# Substitutions in an antibody Fv against a WYL domain-containing protein

The target is a WYL domain-containing protein from Brevibacillus.

Target sequence: MRSELERYCQRQQTVELIYLSRSGETTKRAVKIIAVNGDRIKAYCYTRRAYRVFCLANILAVAPRDDQAAGM

Starting Fv, numbered sequentially along each chain: VH: EVQLQQSGPDLVKPGASVKISCKTSGYSFTFEPMHWVKQSHGKSLEWIGGIAIYVGIISYNQKFKDKATMTVDKSSSTGYMELRSLTSEDSAVYYCTRSEANEDEGNYIAYWGQGTLVTVSS VL: DIQMTQTTSSLSASLGDRVTITCSASQGIKNELNWYQQKPDGTVKLLIYYSDGRSSGVPSRFSGSGSGTDYSLTISNLEPEDIATYYCQQSNEFPLTFGGGTKLEIK

The two are predicted to dock like this:
Amino acid sequence: MRSELERYCQRQQTVELIYLSRSGETTKRAVKIIAVNGDRIKAYCYTRRAYRVFCLANILAVAPRDDQAAGM
Amino acid sequence: EVQLQQSGPDLVKPGASVKISCKTSGYSFTFEPMHWVKQSHGKSLEWIGGIAIYVGIISYNQKFKDKATMTVDKSSSTGYMELRSLTSEDSAVYYCTRSEANEDEGNYIAYWGQGTLVTVSS
Amino acid sequence: DIQMTQTTSSLSASLGDRVTITCSASQGIKNELNWYQQKPDGTVKLLIYYSDGRSSGVPSRFSGSGSGTDYSLTISNLEPEDIATYYCQQSNEFPLTFGGGTKLEIK
């Protein structure tokens, strides 16, 4: 997982995450990864139009996504 | 130490434009978004817009999209906001800000500039 | 747009008092509610993020609570430096919106 996220970060590849929140909900997030730091990633979330921090351990899946869905 | 230093106060005539600068230091400029906030005298705070600098995405409050233009200069770690076609309604203090993110806990404005007073004289 | 309402625009209290400032949203904001303090000189700082998270360096006498549409900031043991205006702000959706503010005075 970590090395895959680092490659997506370096390529500035938009990805889709399946993320397990602290509340136990799973969500689908379209993001562009800004940094991979320790046990976390910082990313721009297109759905929320905001920067978000995700815990690596709670990322259940990641897949590349077409940048055309990113908006502006 | 994170700092956001804004340009000094401006006294301007109606119909003119003004450009406020916000020079930053103490952090990686492109890794954090910059937001601008208006406070009219004795009134609440209004969000003008923000720039997600890393991805180059600009979000305007619809109320200000025809009034304000936000830009950045990455080489000098400086943000700018230009206000055009000034009227007395634009007289306010304008803050540049940096938001932060926390995991599963949303975004918040962690750092505020000192504010820039713009006065539009009749 | 999500409207943020602070029904109390001004509040007067004595030193050592416990005060509660309320904020309501026009729709659920999923705890994405922040509180800011603006001193009389115009200086603004973050107090509380995500409903109840205390920002670094903020005294423990400040606490936040709430969920859904209804949120509050509590100041226990009021100090002279707490003279300020307090704003709530939602970050659940754009545009980001602020409450009208509650000015706290010491009598």
């Amino acid at each position: 997982m970590r090395s895959e996220l680092e490659r997506y970060c370096q390529r500035q590849q938009t990805v889709e995450l399946i993320y397990l929140s602290r509340s136990g909900e799973t969500t689908k997030r379209a993001v562009k990864i800004i940094a991979v730091n320790g046990d976390r990633i910082k990313a721009y979330c297109y759905t929320r139009r905001a920067y978000r921090v995700f815990c690596l351990a709670n990322i259940l899946a990641v897949a590349p996504r077409d940048d055309q869905a990113a908006g502006m | 130490e994170v700092q956001l230093q804004q340009s000094g106060p401006d006294l301007v005539k109606p119909g003119a434009s003004v450009k406020i600068s916000c020079k930053t230091s103490g952090y990686s400029f492109t890794f954090e978004p910059m937001h601008w906030v208006k406070q009219s005298h004795g009134k609440s705070l209004e969000w003008i817009g923000g720039i997600a600098i890393y991805v180059g995405i600009i979000s305007y409050n619809q109320k200000f999209k025809d009034k304000a233009t936000m830009t950045v200069d990455k080489s000098s770690s400086t943000g700018y906001m230009e206000l055009r076609s000034l009227t007395s309604e634009d007289s306010a203090v304008y803050y540049c800000t940096r938001s932060e993110a926390n995991e599963d806990e949303g975004n918040y404005i962690a750092y505020w500039g000192q504010g820039t007073l713009v006065t539009v004289s009749s | 747009d999500i409207q943020m309402t602070q029904t109390t625009s001004s509040l007067s209290a004595s030193l050592g008092d416990r005060v509660t400032i309320t904020c309501s949203a026009s729709q659920g904001i999923k705890n994405e509610l922040n509180w800011y303090q603006q001193k009389p000189d115009g200086t603004v700082k973050l107090l509380i993020y995500y409903s109840d998270g205390r920002s670094s360096g903020v005294p423990s006498r400040f606490s936040g609570s709430g969920s859904g549409t209804d949120y509050s900031l509590t100041i226990s043991n009021l100090e002279p430096e707490d003279i300020a205006t307090y704003y709530c702000q939602q970050s659940n959706e754009f545009p980001l919106t602020f409450g009208g503010g509650t000015k706290l005075e010491i009598k």

All structures and effects on binding here are computed predictions, not measurements.

## Heavy G106L

The heavy G106L variant shows reduced predicted binding compared with the starting design. In CDR-H3, glycine only grazes target R52, and leucine does little more against R22 and R52. Elsewhere, heavy V55 leaves target K32, while heavy F31 and light Y50 gain contacts. A hydrophobic side chain may have little to offer between these arginines.

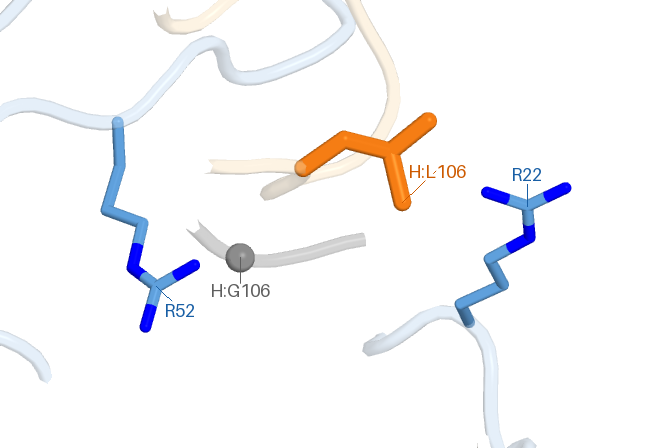
Heavy G106L near target R22 and R52, with the old side chain gray, the new one orange and target residues blue. Only one of the repeated predictions is pictured each time, with dashes for its possible hydrogen bonds; the discussion ignores those that don't recur across predictions.

## Light E32W

The binder carrying light E32W is predicted to underperform the starting design. This CDR-L1 glutamate forms salt bridges with target R48 and R52. Tryptophan rests against the same arginines, but that packing apparently cannot replace the negative charge.

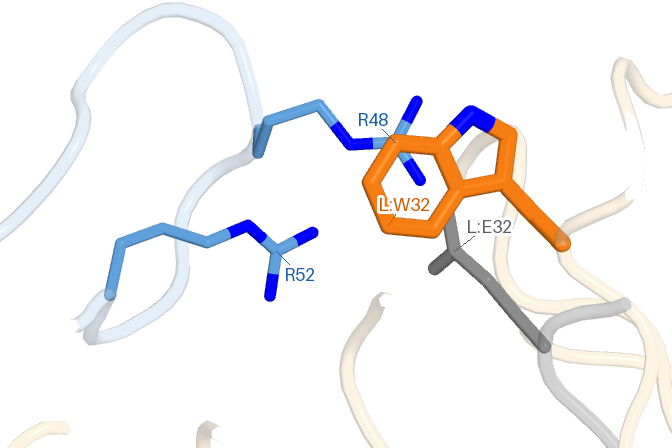
Light E32W beside target R48 and R52.

## Heavy V55R/I57Y/E103D

With heavy V55R/I57Y/E103D, modelled binding is far worse. In the starting CDR-H2, V55 lies against target K32 and Y44, and I57 against Y44 and Y46. In CDR-H3, E103 pairs with target R22 and R40. The variant cannot be placed reliably, so its contacts are unknown. Arginine near target K32 could be repelled, but no substitution is tested alone.

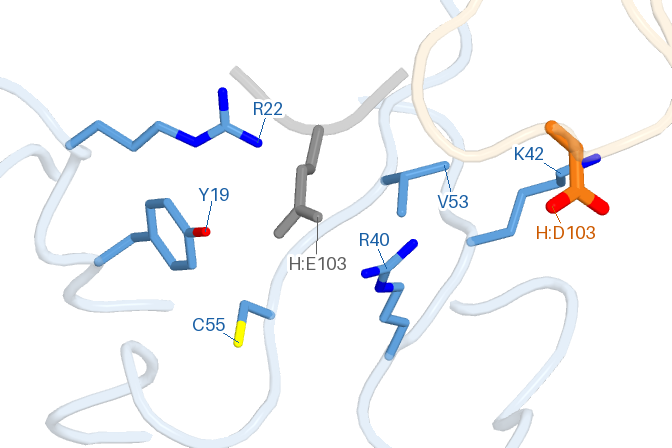
Heavy E103D, with the variant laid onto the earlier pose, among target residues including R22, R40 and K42.

## Heavy E32R/D104T

Predicted affinity for heavy E32R/D104T drops sharply. Beforehand, E32 in CDR-H1 forms a salt bridge with target K42, and D104 in CDR-H3 sits against target S21 and R22. No dependable binding mode emerges afterward. Reversing the charge opposite a lysine is a plausible cause, though threonine may contribute.

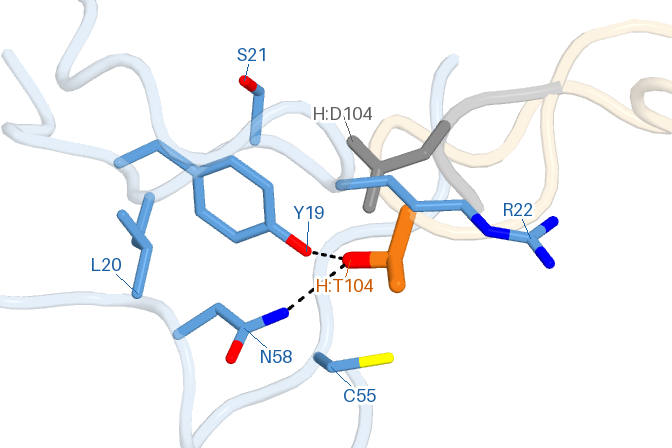
Heavy D104T near target Y19, S21 and R22.

## Light F94Y

The light F94Y variant shows improved predicted binding. In CDR-L3, phenylalanine packs against target R49. Tyrosine keeps that contact and adds a hydrogen bond to the R49 backbone, so the hydroxyl probably accounts for the gain. This becomes the best design so far, and light Y94 is carried forward.

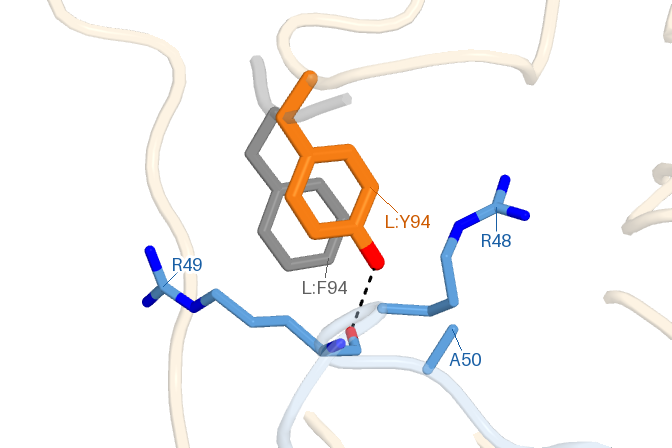
Light F94Y beside target R48, R49 and A50.

## Light Y94Q

Carrying light Y94Q, the binder falls behind the best design so far in computed binding. Glutamine, like tyrosine, lies against target R49 and hydrogen bonds to its backbone, so the local contacts do not explain the difference. A rigid ring may make them more effectively than a flexible chain. Tyrosine stays.

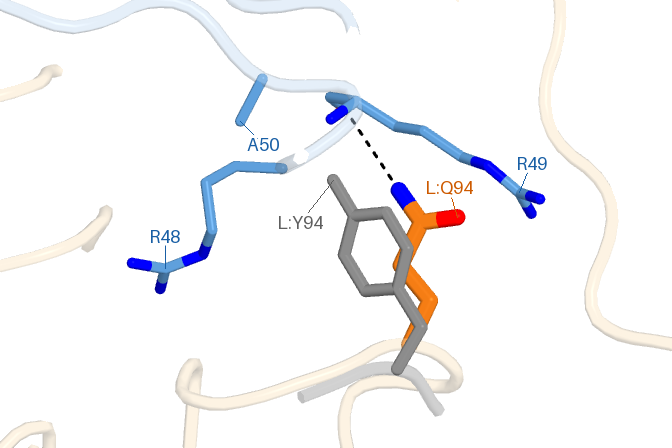
Light Y94Q beside target R48, R49 and A50.

## Heavy F31L/Y54H/D104P

The heavy F31L/Y54H/D104P design is expected to bind worse. Leucine in CDR-H1 retains the contact with target I34. Histidine in CDR-H2 keeps tyrosine's contacts with target I34 and Y51, but trades packing against K32 for a hydrogen bond to Q12. Proline stays against target R22, loses the S21 contact and the hydrogen bond to the R22 backbone, and bonds through its own backbone to R52. The cost cannot be assigned to any one substitution, and the set is dropped.

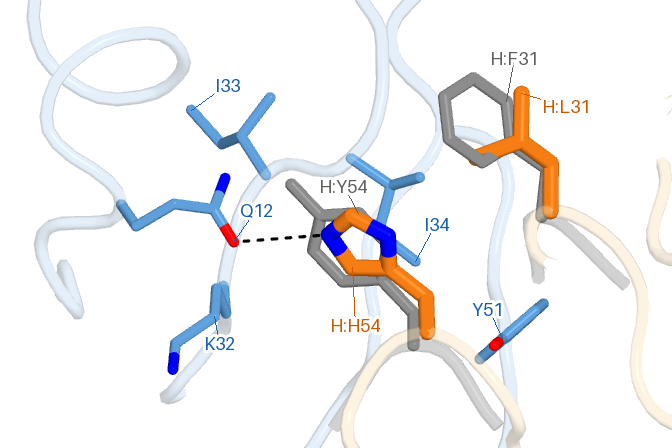
Heavy Y54H and F31L near target Q12, K32, I34 and Y51.

## Heavy F31Y/I53R

Predicted affinity for heavy F31Y/I53R falls steeply. Heavy F31 normally rests on target I34, and the backbone of heavy I53 hydrogen bonds to target Y51. The variant's placement is too uncertain to give new contacts. Either more polar side chain might disturb how CDR-H1 and CDR-H2 fit this patch.

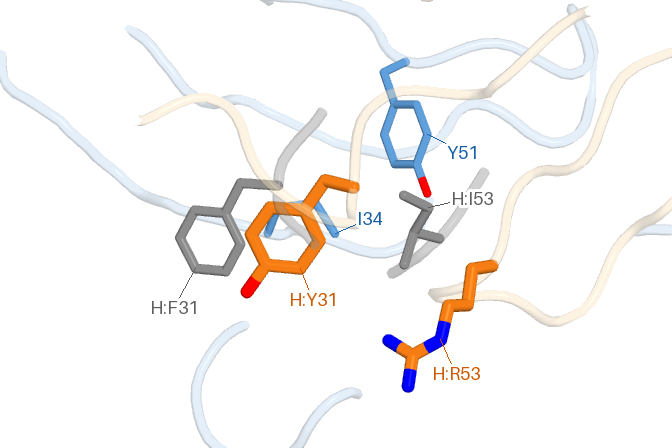
Heavy F31Y and I53R near target I34 and Y51.

## Heavy F31L/E103S/D104P

The heavy F31L/E103S/D104P variant shows stronger predicted binding. In the light F94Y design, heavy E103 lies against target Y19 and F54 and forms salt bridges with R29 and R52. Serine keeps only its backbone-to-backbone hydrogen bond with target V53. Heavy P104 leaves aspartate's site at target S21 and R22, takes over the Y19 and F54 surface, and hydrogen bonds through its backbone to R29 and R52. Heavy L31 still touches target I34 and adds a backbone hydrogen bond to K42.

F31L and D104P also appeared in the weaker design with Y54H, so context matters: the small serine may make room for proline, or keeping heavy Y54 may be decisive. All three substitutions are carried forward.

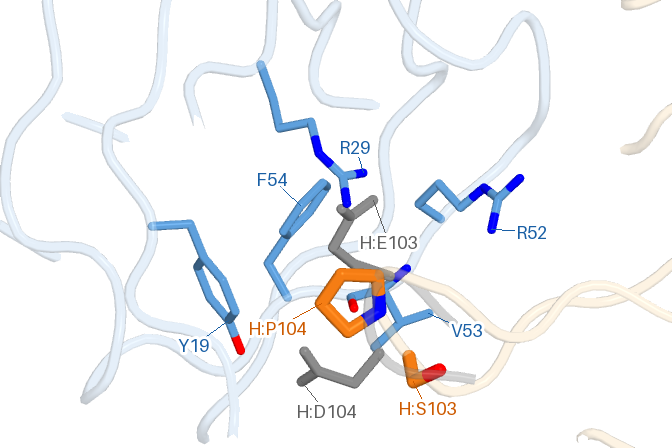
Heavy D104P and E103S, with the old binder laid onto the new pose, near target Y19, R29, R52, V53 and F54.

## Heavy N107Y

The binder with heavy N107Y roughly matches the best design so far in predicted binding. This CDR-H3 asparagine hydrogen bonds to the backbone of target Y51, whereas tyrosine leans on A50 and R52. The new packing seems to offset the lost bond, and asparagine is retained.

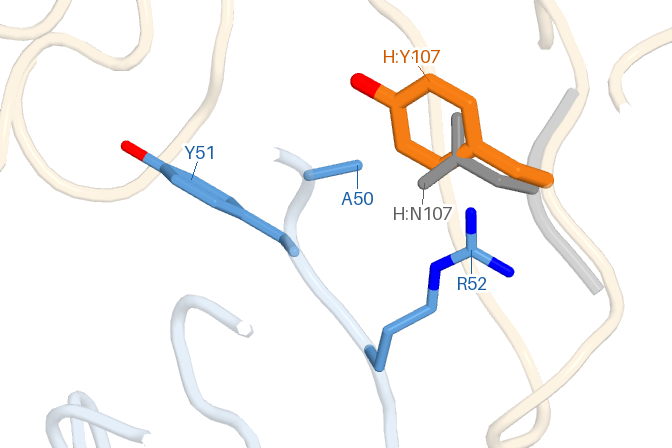
Heavy N107Y beside target A50, Y51 and R52.

## Heavy E105D/G106D

With heavy E105D/G106D, modelled binding is better. Heavy D105 keeps glutamate's backbone hydrogen bond to target R52 and adds salt bridges with R29 and R48. Heavy D106 bonds through its backbone to target R52, which glycine only brushed, while heavy L31 loses its bond to target K42. Short acidic side chains appear to suit this arginine cluster, although their separate contributions are unknown. Both are carried forward.

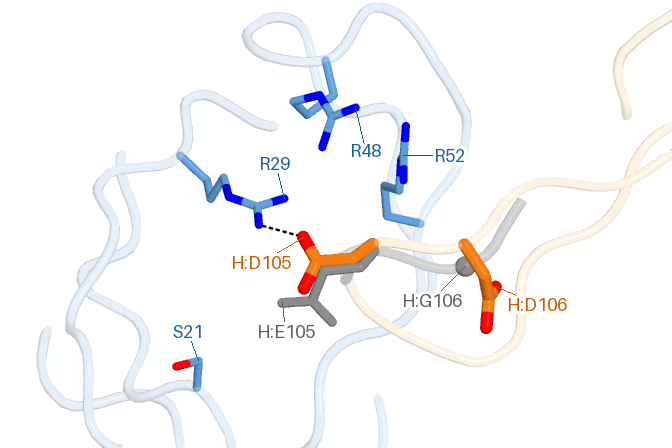
Heavy E105D and G106D near target S21, R29, R48 and R52.

## Heavy A101Q

Predicted affinity for heavy A101Q goes down. This CDR-H3 alanine touches target R52, and glutamine reaches Y51 as well. However, heavy D106 and N107 lose their hydrogen bonds to target R52 and Y51, and heavy Y54 leaves target K32. The larger side chain probably crowds its neighbors out of position.

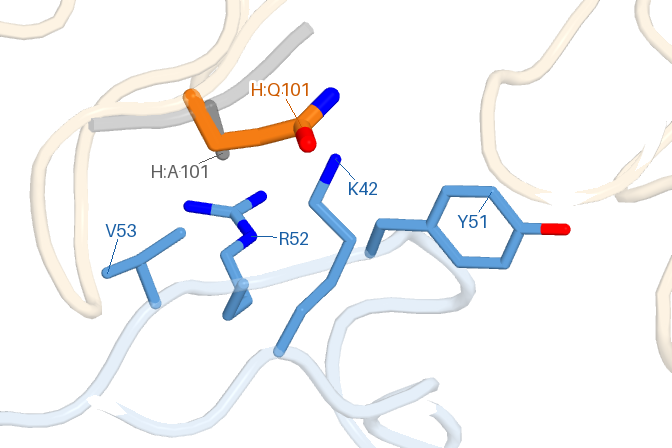
Heavy A101Q near target K42, Y51, R52 and V53.

## Heavy N102T/N107D

The heavy N102T/N107D variant shows greatly reduced predicted binding. Heavy N102 only skims target R40 and V53, and threonine gains a backbone hydrogen bond to R40. Heavy D107 loses the bond to the target Y51 backbone, perhaps because aspartate lacks asparagine's donor group. Heavy Y54, I57 and A101 also lose packing contacts. Since N107Y gave up the same bond with little effect, that loss alone is an unlikely explanation.

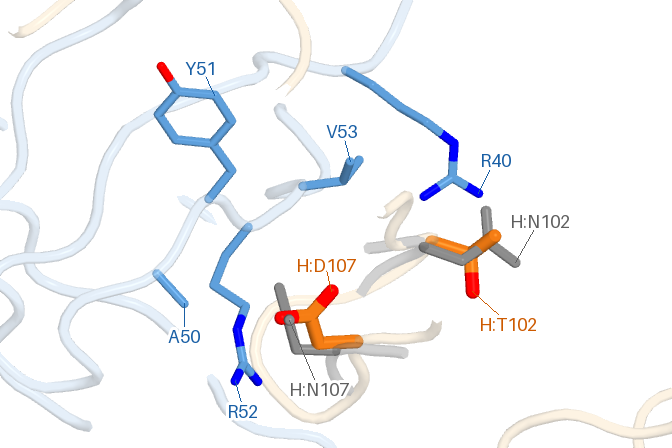
Heavy N107D and N102T near target R40, Y51, R52 and V53.

## Heavy I53P/A101Q/N102T

The binder carrying heavy I53P/A101Q/N102T is predicted to trail the best design so far. Proline, which has no backbone NH, loses isoleucine's hydrogen bond to target Y51, though heavy T30 picks one up. Glutamine again reaches target Y51 while heavy N107 loses its bond there, and threonine scarcely meets target V53. The individual costs cannot be separated.

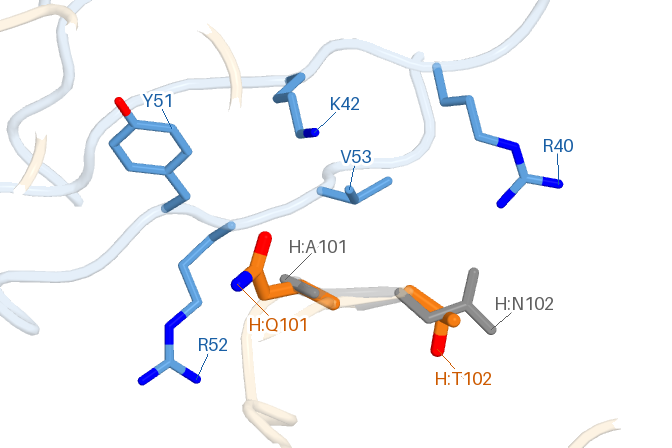
Heavy A101Q and N102T near target R40, K42, Y51, R52 and V53.

## Heavy T30L

The heavy T30L design is expected to bind far worse. Neither threonine nor leucine at this CDR-H1 position touches the target consistently, so the contacts offer no explanation. An effect on loop shape is possible.

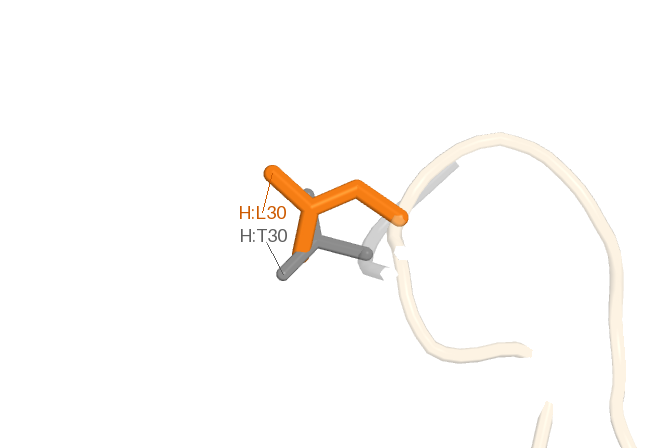
Heavy T30L, with no target residue close enough to draw.

## Heavy I58T/A101Q

Predicted affinity for heavy I58T/A101Q drops by a large margin. Glutamine adds the target Y51 contact and brings the same losses as it does alone. Heavy position 58, in CDR-H2, makes no lasting target contact with either side chain. The deeper drop suggests that isoleucine supports the binder's own structure.

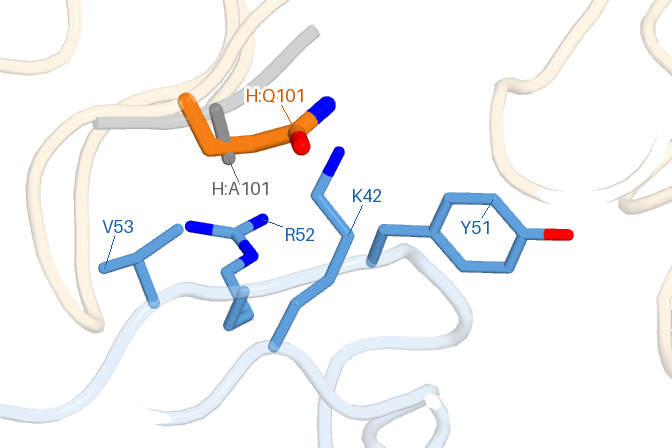
Heavy A101Q beside target K42, Y51, R52 and V53.

## Heavy N102T

The heavy N102T variant shows much weaker predicted binding. Threonine replaces asparagine's glancing contacts with a backbone-to-backbone hydrogen bond to target V53, and heavy D106 and light Y50 engage target R22. Meanwhile, heavy L31 leaves target I34, and heavy Y54 and V55 leave target K32. The branched side chain may reshape CDR-H3 at the expense of the other heavy loops.

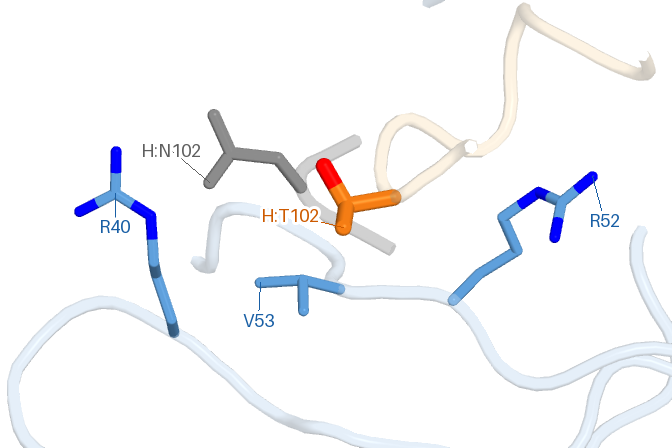
Heavy N102T near target R40, R52 and V53.

## The final design and what the target favors

The best design overall combines light F94Y with heavy F31L/E103S/D104P/E105D/G106D. It is predicted to bind far better than the start, with a confidently modelled interface.

Final sequence: VH: EVQLQQSGPDLVKPGASVKISCKTSGYSFTLEPMHWVKQSHGKSLEWIGGIAIYVGIISYNQKFKDKATMTVDKSSSTGYMELRSLTSEDSAVYYCTRSEANSPDDNYIAYWGQGTLVTVSS VL: DIQMTQTTSSLSASLGDRVTITCSASQGIKNELNWYQQKPDGTVKLLIYYSDGRSSGVPSRFSGSGSGTDYSLTISNLEPEDIATYYCQQSNEYPLTFGGGTKLEIK

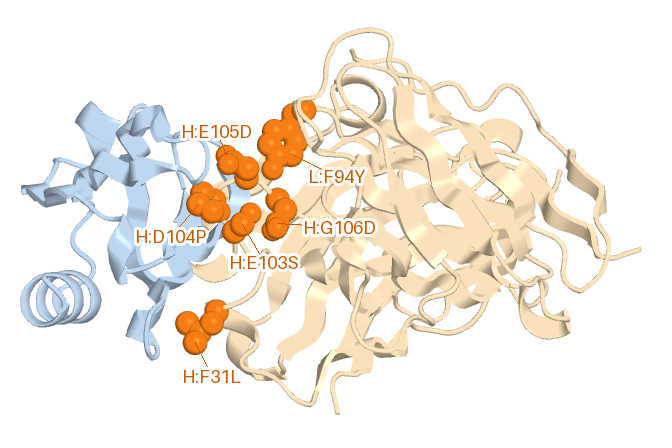
The final complex, with the target pale blue, the binder pale orange and side chains that differ from the start as orange spheres.

The predictions favor acidic side chains opposite the target's basic ones: heavy E32 at K42, heavy D105 at R29 and R48, and light E32 at R48. In CDR-H3 they favor the compact S103, P104, D105 and D106 together, with the backbone bonding to target R29, R52 and V53 and the proline covering Y19 and F54.

Hydrophobic and aromatic residues carry much of the rest. Heavy L31, P33, A52, Y54, V55 and I57 cover target K32, I34, Y44, Y46 and Y51. At light position 94, the preferred side chain offers both a ring and a hydroxyl to target R49. Heavy position 107 accepts asparagine or tyrosine.

The predictions disfavor tryptophan in place of light E32, glutamine at heavy 101 and leucine at heavy 106, and every combination that adds arginine fares far worse. They also favor keeping heavy T30, N102 and probably I58, even though these make little or no contact with the target.